Engineer: The target is YlqD protein from Bacillaceae: MKIIKKIAVKQVLTEESKRVISHKLQFEGSQLRKECEQLLFEMKKAERSTKGKFNALRTSFLKEIERREAKLKSIEFQLEQLEIVPLGTEIKESEVEAILEIKEGDHWDKIAKEIIVENGIVKEIRRG

The starting nanobody, numbered sequentially like the target, is: QVQLAESGGGLVQPGGSLRLSCSASGGDFSRYMMGWYRQAPGKQRELVASILMMDGEMTNYADSVKGRFTISRDNVEKRVYLEMNNLKPEDTAVYYCNAATKRAEYWGQGTQVTVSS

Modelled complex:
């Protein structure tokens, strides 16, 4: 009898995948910093144009800056945590739906539960 | 400052199961890499499993427990769990909850797990 089961797909953290994740985070941080600089510039420009009647517009700009600064702090923290995560750590990236063959006498708990991928290669199909 | 309290240890027969729980208070729980370590008499403390939530769940297991133990966490209730299945006498140890960042590390007092026929 065939069944459909969701199987977790996990990526093994290697030196290469760690560099890729770190680079993505650093690039995202760089883009957010540029956006904050642009927002600050636009806010100051708008402030000079509307002197004294600027409160709602300033609040909107500050909210957008604050949102991005919060994301920047999260990225900085993630980069720090990535330094202490051991190589070989498994990252849950996704799930796939698998068609599994089952028979009478099979142990239900030993049905495949996870696929472990390392550097693009299926390293292990983990069972219960 | 983070305070950790373990529970769920005990005596179990080989092949049995136990579920350890660790409650955390203080700090920003979601930022910590949570872990379970164990120390058997006369041996060094060793990592059993660790879990960190970044964009995705990151887990690490000692080779001796892969496929048998499962670490999980509940960031709302500020708890971390270790589900231990197919227990062996070699799993006998004091199990410690750990919370770590790059800058800080905290330990629980430990809970005894004994696997004996």
């Amino acid at each position: 009898m065939k069944i459909i089961k969701k199987i977790a797909v996990k990526q093994v953290l290697t030196e290469e995948s760690k560099r890729v994740i770190s680079h993505k985070l650093q690039f995202e941080g760089s883009q957010l910093r540029k956006e904050c600089e642009q927002l600050l510039f636009e806010m100051k420009k708008a402030e000079r144009s509307t002197k004294g009647k600027f409160n709602a517009l300033r609040t909107s700009f500050l909210k957008e800056i604050e949102r991005r600064e919060a994301k920047l702090k999260s990225i900085e923290f993630q980069l720090e945590q990535l330094e202490i995560v051991p190589l070989g750590t498994e990252i849950k990236e996704s799930e796939v739906e698998a068609i599994l063959e089952i028979k009478e006498g099979d142990h239900w708990d030993k049905i495949a539960k996870e696929i472990i991928v390392e550097n693009g290669i299926v390293k292990e199909i983990r069972r219960g | 400052q983070v305070q950790l309290a373990e529970s769920g240890g005990g005596l179990v027969q080989p092949g049995g199961s136990l579920r350890l729980s660790c409650s955390a208070s203080g700090g920003d729980f979601s930022r910590y890499m949570m872990g379970w370590y164990r120390q058997a008499p006369g041996k060094q403390r060793e990592l059993v499993a660790s879990i960190l939530m970044m964009d995705g769940e990151m887990t690490n297991y000692a080779d001796s427990v892969k496929g048998r133990f499962t670490i999980s966490r509940d960031n709302v209730e500020k708890r971390v769990y270790l589900e231990m299945n197919n227990l062996k006498p070699e799993d006998t140890a004091v199990y410690y909850c750990n919370a770590a960042t790059k800058r800080a590390e905290y330990w629980g007092q430990g809970t005894q797990v004994t696997v004996s026929s």

Analyst: All structures and binding effects here are computed predictions rather than measurements.

Engineer: For the first round, is T59E in the binder's CDR2 bad news for predicted binding?

Analyst: Yes, very bad news in the prediction. T59 forms a backbone-to-backbone hydrogen bond with the target's strand residue E90, and the variant has no reliable pose. Glutamate could still make that bond, so its side chain may be at fault, perhaps repelled by E90.

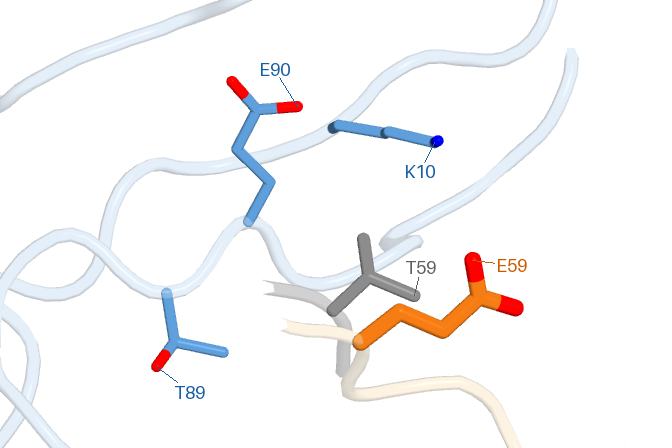
T59E beside target K10, T89 and E90, with the old side chain gray, the new one orange and target residues blue. These views use one predicted model apiece and draw its polar contacts as dashes; a bond that most other predictions lack is treated as absent in the text.

Engineer: Say we put E57P into the starting design. Gain, loss, or no real change?

Analyst: A large predicted loss. E57, also in CDR2, pairs its backbone with that of target K92, and the variant finds no convincing placement. Proline lacks an amide hydrogen and restricts the backbone, which probably disrupts this strand pairing.

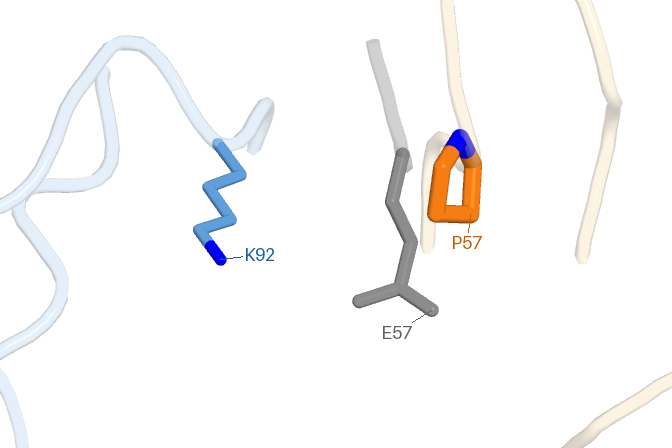
E57P beside target K92.

Engineer: Assume R31F, M54Q and G56D go in together. Is binding predicted to drop?

Analyst: Yes, steeply, so the starting design remains the running best. In CDR1, R31 rests against target F77 and makes a backbone hydrogen bond with Q81. In CDR2, M54 lies against target Q78, while G56 grazes K92. With no trustworthy pose for the variant, the blame can't be divided.

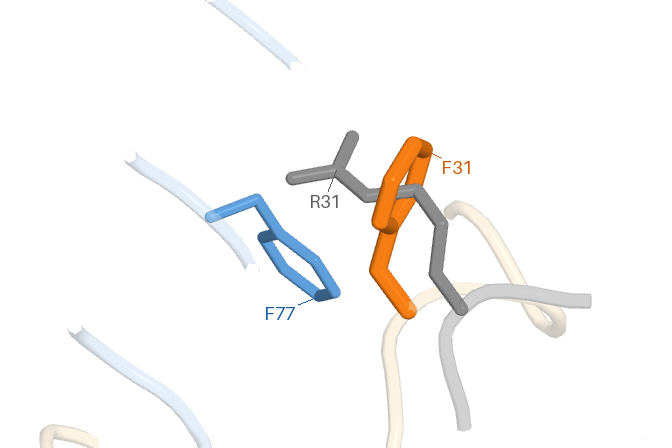
R31F beside target F77.

Engineer: Is a variant with M54L and A100N predicted to bind weaker than the running best, or stronger?

Analyst: Stronger, the predictions say, and it becomes the running best. L54 keeps methionine's contact with Q78 and adds Q81 and L82 on the target helix, so a branched hydrophobic side chain may fit more snugly. In CDR3, A100 only brushes target Q81 and I84, whereas N100 makes a backbone hydrogen bond with Q81. Either mutation could be responsible.

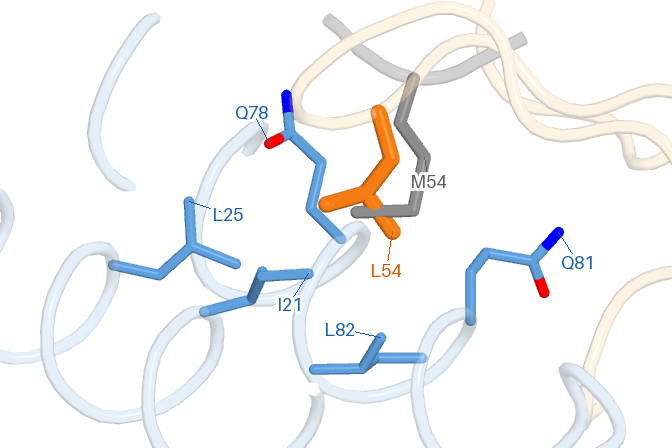
M54L among target I21, L25, Q78, Q81 and L82.

Engineer: Is adding R31H, G56K and T101S bad news for predicted binding?

Analyst: No, it's predicted to be good news, and all three are carried forward. H31 preserves arginine's contacts with target F77 and Q81. K56 lies along target I91 and E93 and forms a salt bridge with E93, where glycine offers almost nothing.

In CDR3, S101 gives up threonine's packing against F77 and Q81 and just skims I84. The binder's N100 and K102 also lose their backbone bonds with Q81, and K102 leaves I84. The new salt bridge may outweigh these losses, but no mutation is isolated.

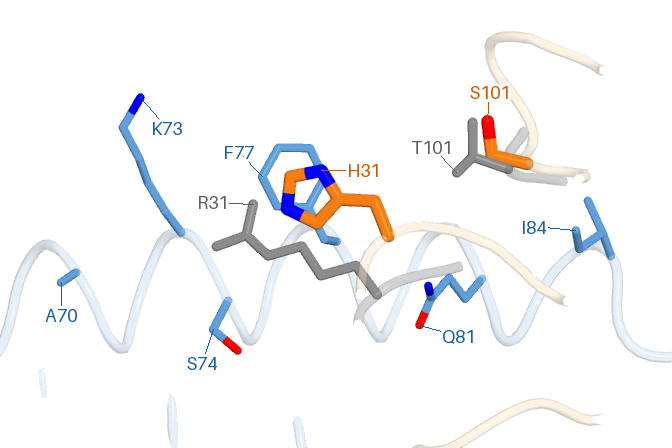
R31H and T101S with target A70, K73, S74, F77, Q81 and I84.

Engineer: Say the next round combines H31R, L54M and K56P. Gain, loss, or no real change?

Analyst: A heavy predicted loss. R31 keeps histidine's contacts and even adds a salt bridge with target E80. But M54 touches only Q78, giving up Q81, and P56 stays against I91 while losing E93. Those losses plausibly matter more than the added charge pair.

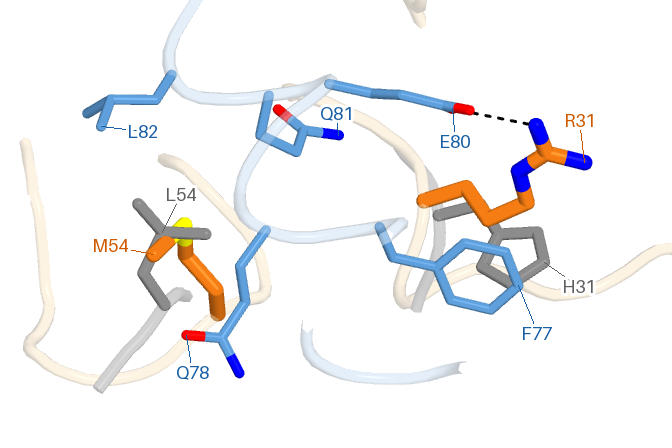
H31R and L54M with target F77, Q78, E80, Q81 and L82.

Engineer: Assume R103K is introduced in CDR3. Is binding predicted to drop?

Analyst: Yes, it's predicted to drop. R103 forms a salt bridge with E80 on the target helix, while K103 holds no lasting contact. The charge is the same, so arginine's longer reach and broad guanidinium group probably make the difference.

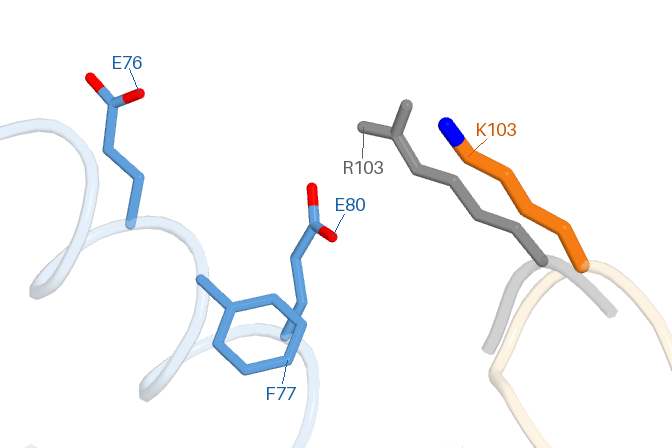
R103K near target E76, F77 and E80.

Engineer: Would L54Y with N100Q be expected to bind weaker than the running best, or stronger?

Analyst: Weaker, according to the prediction. Y54 keeps target Q78 but loses leucine's contact with Q81, perhaps because the ring is too bulky to settle there. N100 only grazes target I84, and Q100 is similarly loose against Q81 and I84. That points toward position 54 without proving it.

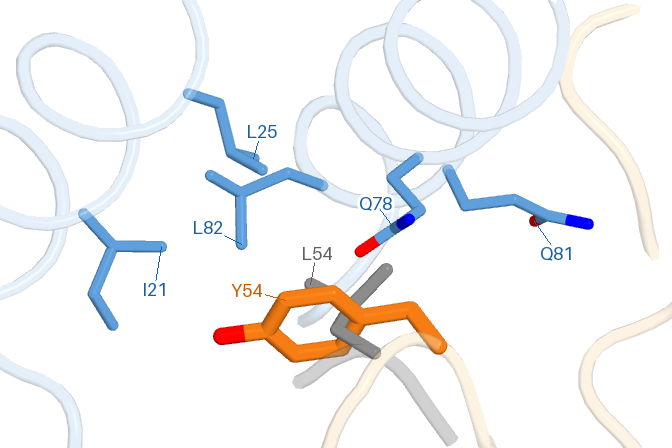
L54Y among target I21, L25, Q78, Q81 and L82.

Engineer: Is S101E bad news for predicted binding?

Analyst: Yes, the prediction is unfavorable. Serine makes only a glancing contact with target I84, while glutamate puts a negative charge near target E80. The binder's K102 also stops packing against E83. Repulsion probably unsettles CDR3 on this acidic stretch of helix.

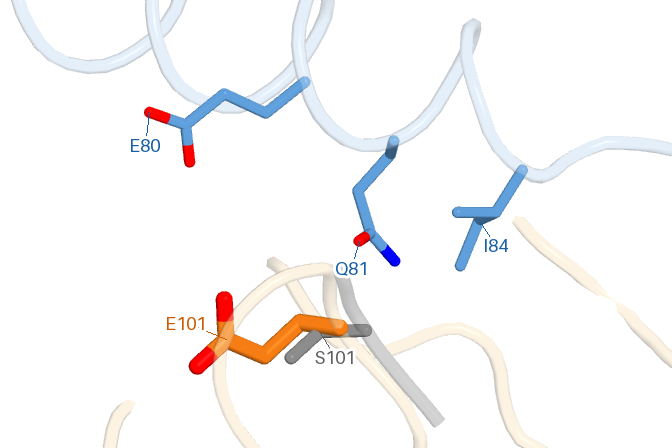
S101E near target E80, Q81 and I84.

Engineer: Say we make L54E. Gain, loss, or no real change?

Analyst: A large predicted loss. Leucine sits against target Q78 and Q81, and with glutamate no dependable pose emerges. Burying a carboxylate on a surface that suits leucine would likely cost its hydration with little in return.

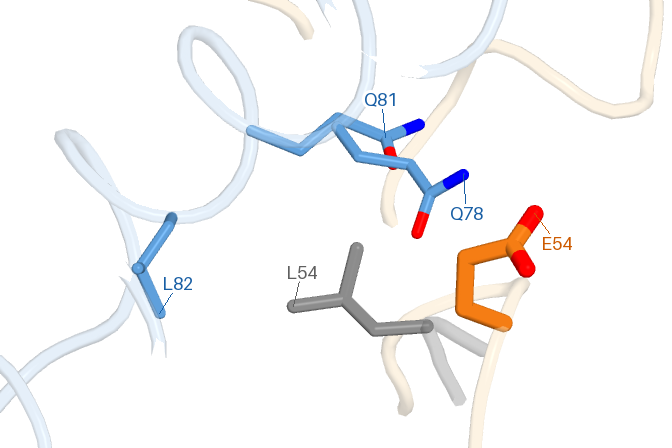
L54E, overlaid on the earlier design's pose, with target Q78, Q81 and L82.

Engineer: Assume L54N instead. Is binding predicted to drop?

Analyst: Yes, it's predicted to fall, though less than with glutamate. N54 stays against target Q78 and hydrogen-bonds to its backbone, but loses Q81. Asparagine is close to leucine in size, so the polar bond apparently can't replace hydrophobic packing.

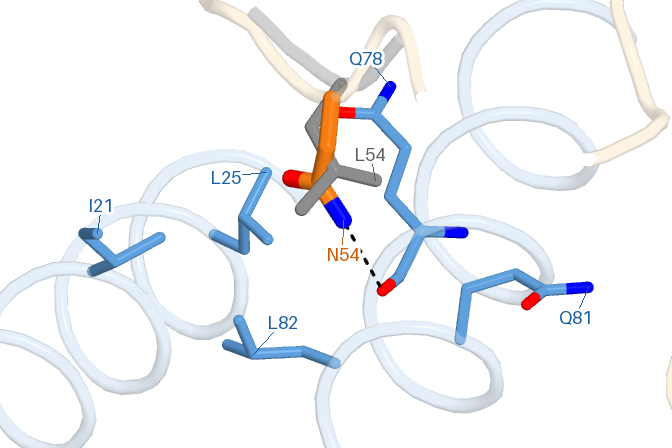
L54N among target I21, L25, Q78, Q81 and L82.

Engineer: Is S30E together with L54E predicted to bind weaker than the running best, or stronger?

Analyst: Much weaker, by the prediction, and without a credible pose. S30 in CDR1 has no stable target contact to lose, while L54 has Q78 and Q81. L54E alone does similar damage, so this round says little about S30E beyond its failure to compensate.

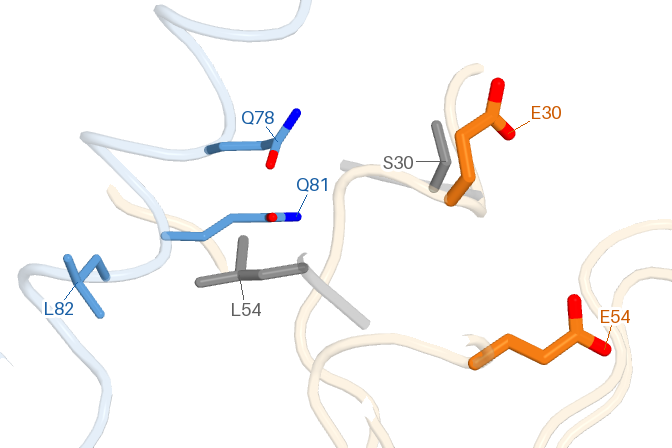
L54E and S30E, overlaid on the earlier design's pose, with target Q78, Q81 and L82.

Engineer: Is D55E in CDR2 bad news for predicted binding?

Analyst: No, it's predicted to be neither good nor bad, and D55 stays. Both side chains only brush target Q78. The mutation keeps the charge, and there seems to be room for the extra length.

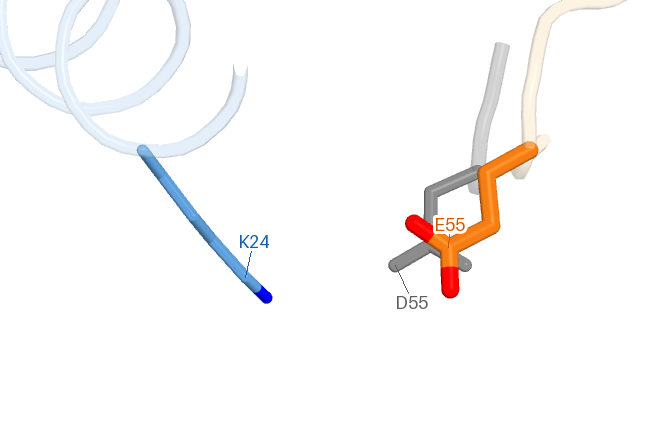
D55E near target K24.

Engineer: Say we introduce Y32T in CDR1. Gain, loss, or no real change?

Analyst: A predicted gain, giving a new running best. Tyrosine grazes target Q81, and threonine is just as light against F77 and Q81. The new packing comes from its neighbors: the binder's D28 now rests on F77, and H31 packs against and hydrogen-bonds to target Q78. Removing the large ring probably lets the loop settle closer to the helix.

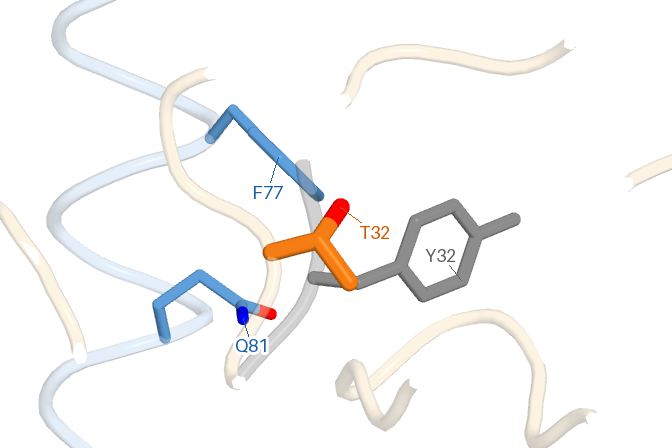
Y32T beside target F77 and Q81.

Engineer: Assume L54Y alone is added to that design. Is binding predicted to drop?

Analyst: Yes, sharply. Here L54 lies against target Q78 and L82. Y54 contacts Q78 and Q81 and hydrogen-bonds to the backbone of F77 and Q78, but loses L82. The binder's D28 also leaves F77, and H31 leaves Q78. The ring seems to crowd out CDR1, at a cost its own hydrogen bonds don't repay.

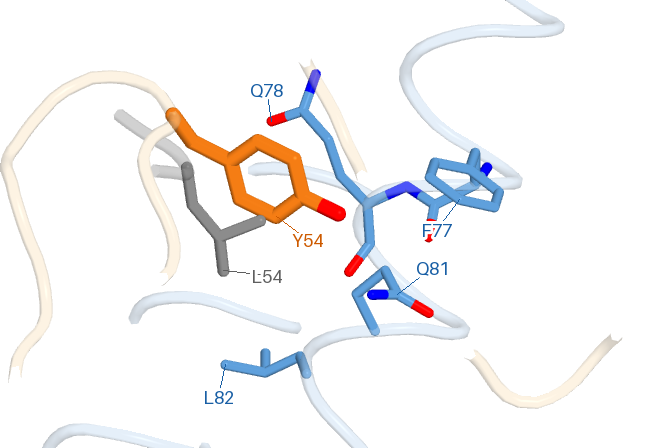
L54Y with target F77, Q78, Q81 and L82.

Engineer: Would L52G with K56D be expected to bind weaker than the running best, or stronger?

Analyst: It's predicted to be far weaker, with no well-defined pose. L52 in CDR2 leans on target Q81, and glycine removes that side chain. K56 packs along target I91 and pairs with E93, so aspartate would turn attraction into repulsion. Either change could be enough.

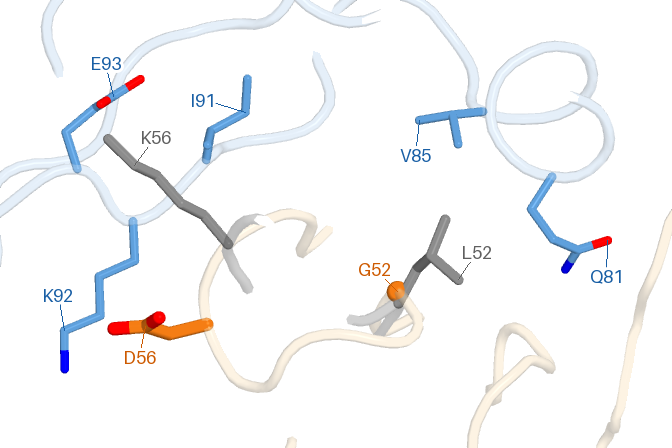
K56D and L52G, overlaid on the earlier design's pose, with target Q81, V85, I91, K92 and E93.

Engineer: Is L52G with L54F bad news for predicted binding?

Analyst: Yes, it's predicted to be very bad news. G52 hardly reaches target Q81. F54 keeps leucine's contacts with Q78 and L82, and the binder's M58 gains target V85, but D28 again loses F77 and H31 loses Q78. That echoes L54Y and suggests ring crowding, though the gap at position 52 may contribute too.

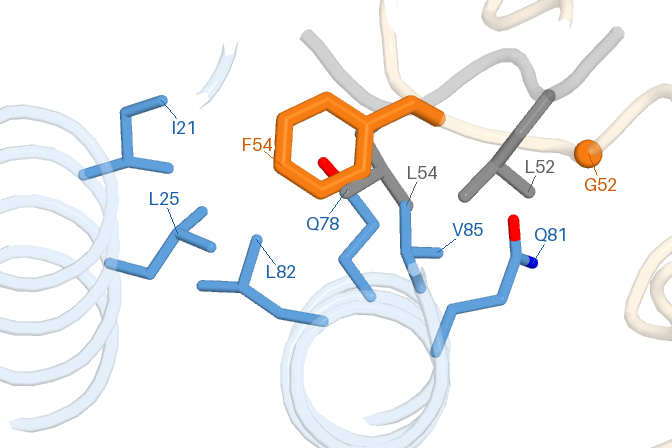
L54F and L52G with target I21, L25, Q78, Q81, L82 and V85.

Engineer: Say we combine D28A, L54Y and K102L. Gain, loss, or no real change?

Analyst: A large predicted loss, with no reliable placement on the target. D28 normally touches target F77, and L54 touches Q78 and L82. K102 lies against target E80 and I84, makes a backbone bond with Q81 and forms a salt bridge with E83, which leucine cannot do. Since L54Y is already very costly alone, the other two mutations can't be judged.

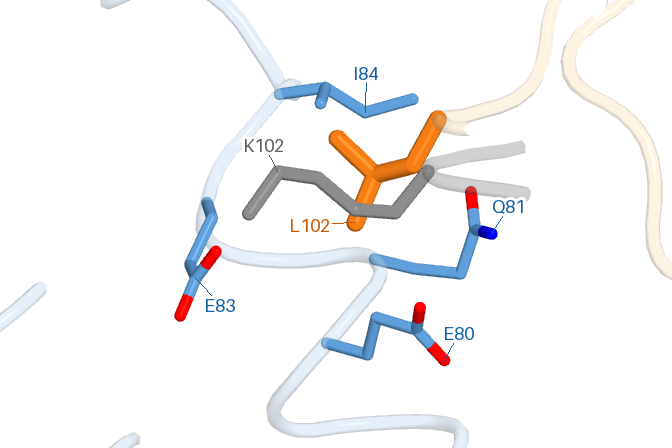
K102L near target E80, Q81, E83 and I84.

Engineer: Which design comes out best overall?

Analyst: The one from the Y32T round, carrying R31H, Y32T, M54L, G56K, A100N and T101S. It is predicted to bind far better than the start, with moderate confidence in the modelled interface. Its sequence is: QVQLAESGGGLVQPGGSLRLSCSASGGDFSHTMMGWYRQAPGKQRELVASILMLDKEMTNYADSVKGRFTISRDNVEKRVYLEMNNLKPEDTAVYYCNANSKRAEYWGQGTQVTVSS

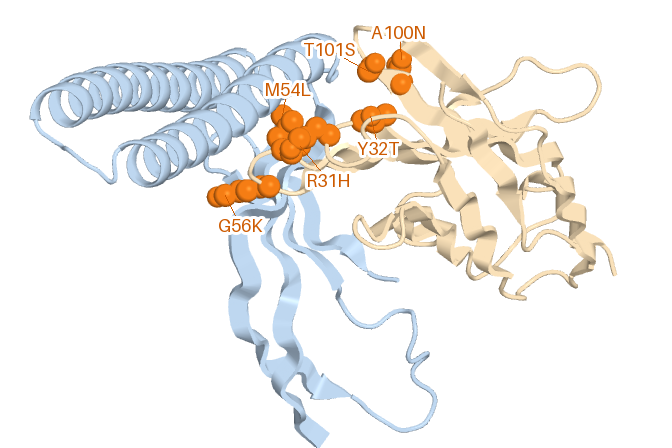
The whole final complex, with the target pale blue, the binder pale orange and side chains that differ from the start as orange spheres.

Engineer: So what does this target want from a binder?

Analyst: The predictions favor a binder that grips both the helix from F77 to I84 and the strand from E90 to E93. Against the helix, they favor a medium-sized aliphatic side chain at binder position 54, with leucine on target Q78 and L82, and L52 alongside on Q81. In CDR1, the smaller threonine at 32 appears to let D28 reach target F77 and H31 reach Q78.

They also favor positive charges facing the target's acidic residues: binder K56 at E93, K102 at E83 and R103 at E80, though only the arginine is examined alone. Along the strand, binder positions 57 and 59 should keep their backbone bonds with target K92 and E90.

The changes to avoid, on these predictions, are proline at binder position 57, glutamate at 59 or 101, lysine at 103, and polar, acidic or aromatic residues at 54. Glycine at 52 and aspartate or proline at 56 are also suspect, but appear only alongside other mutations.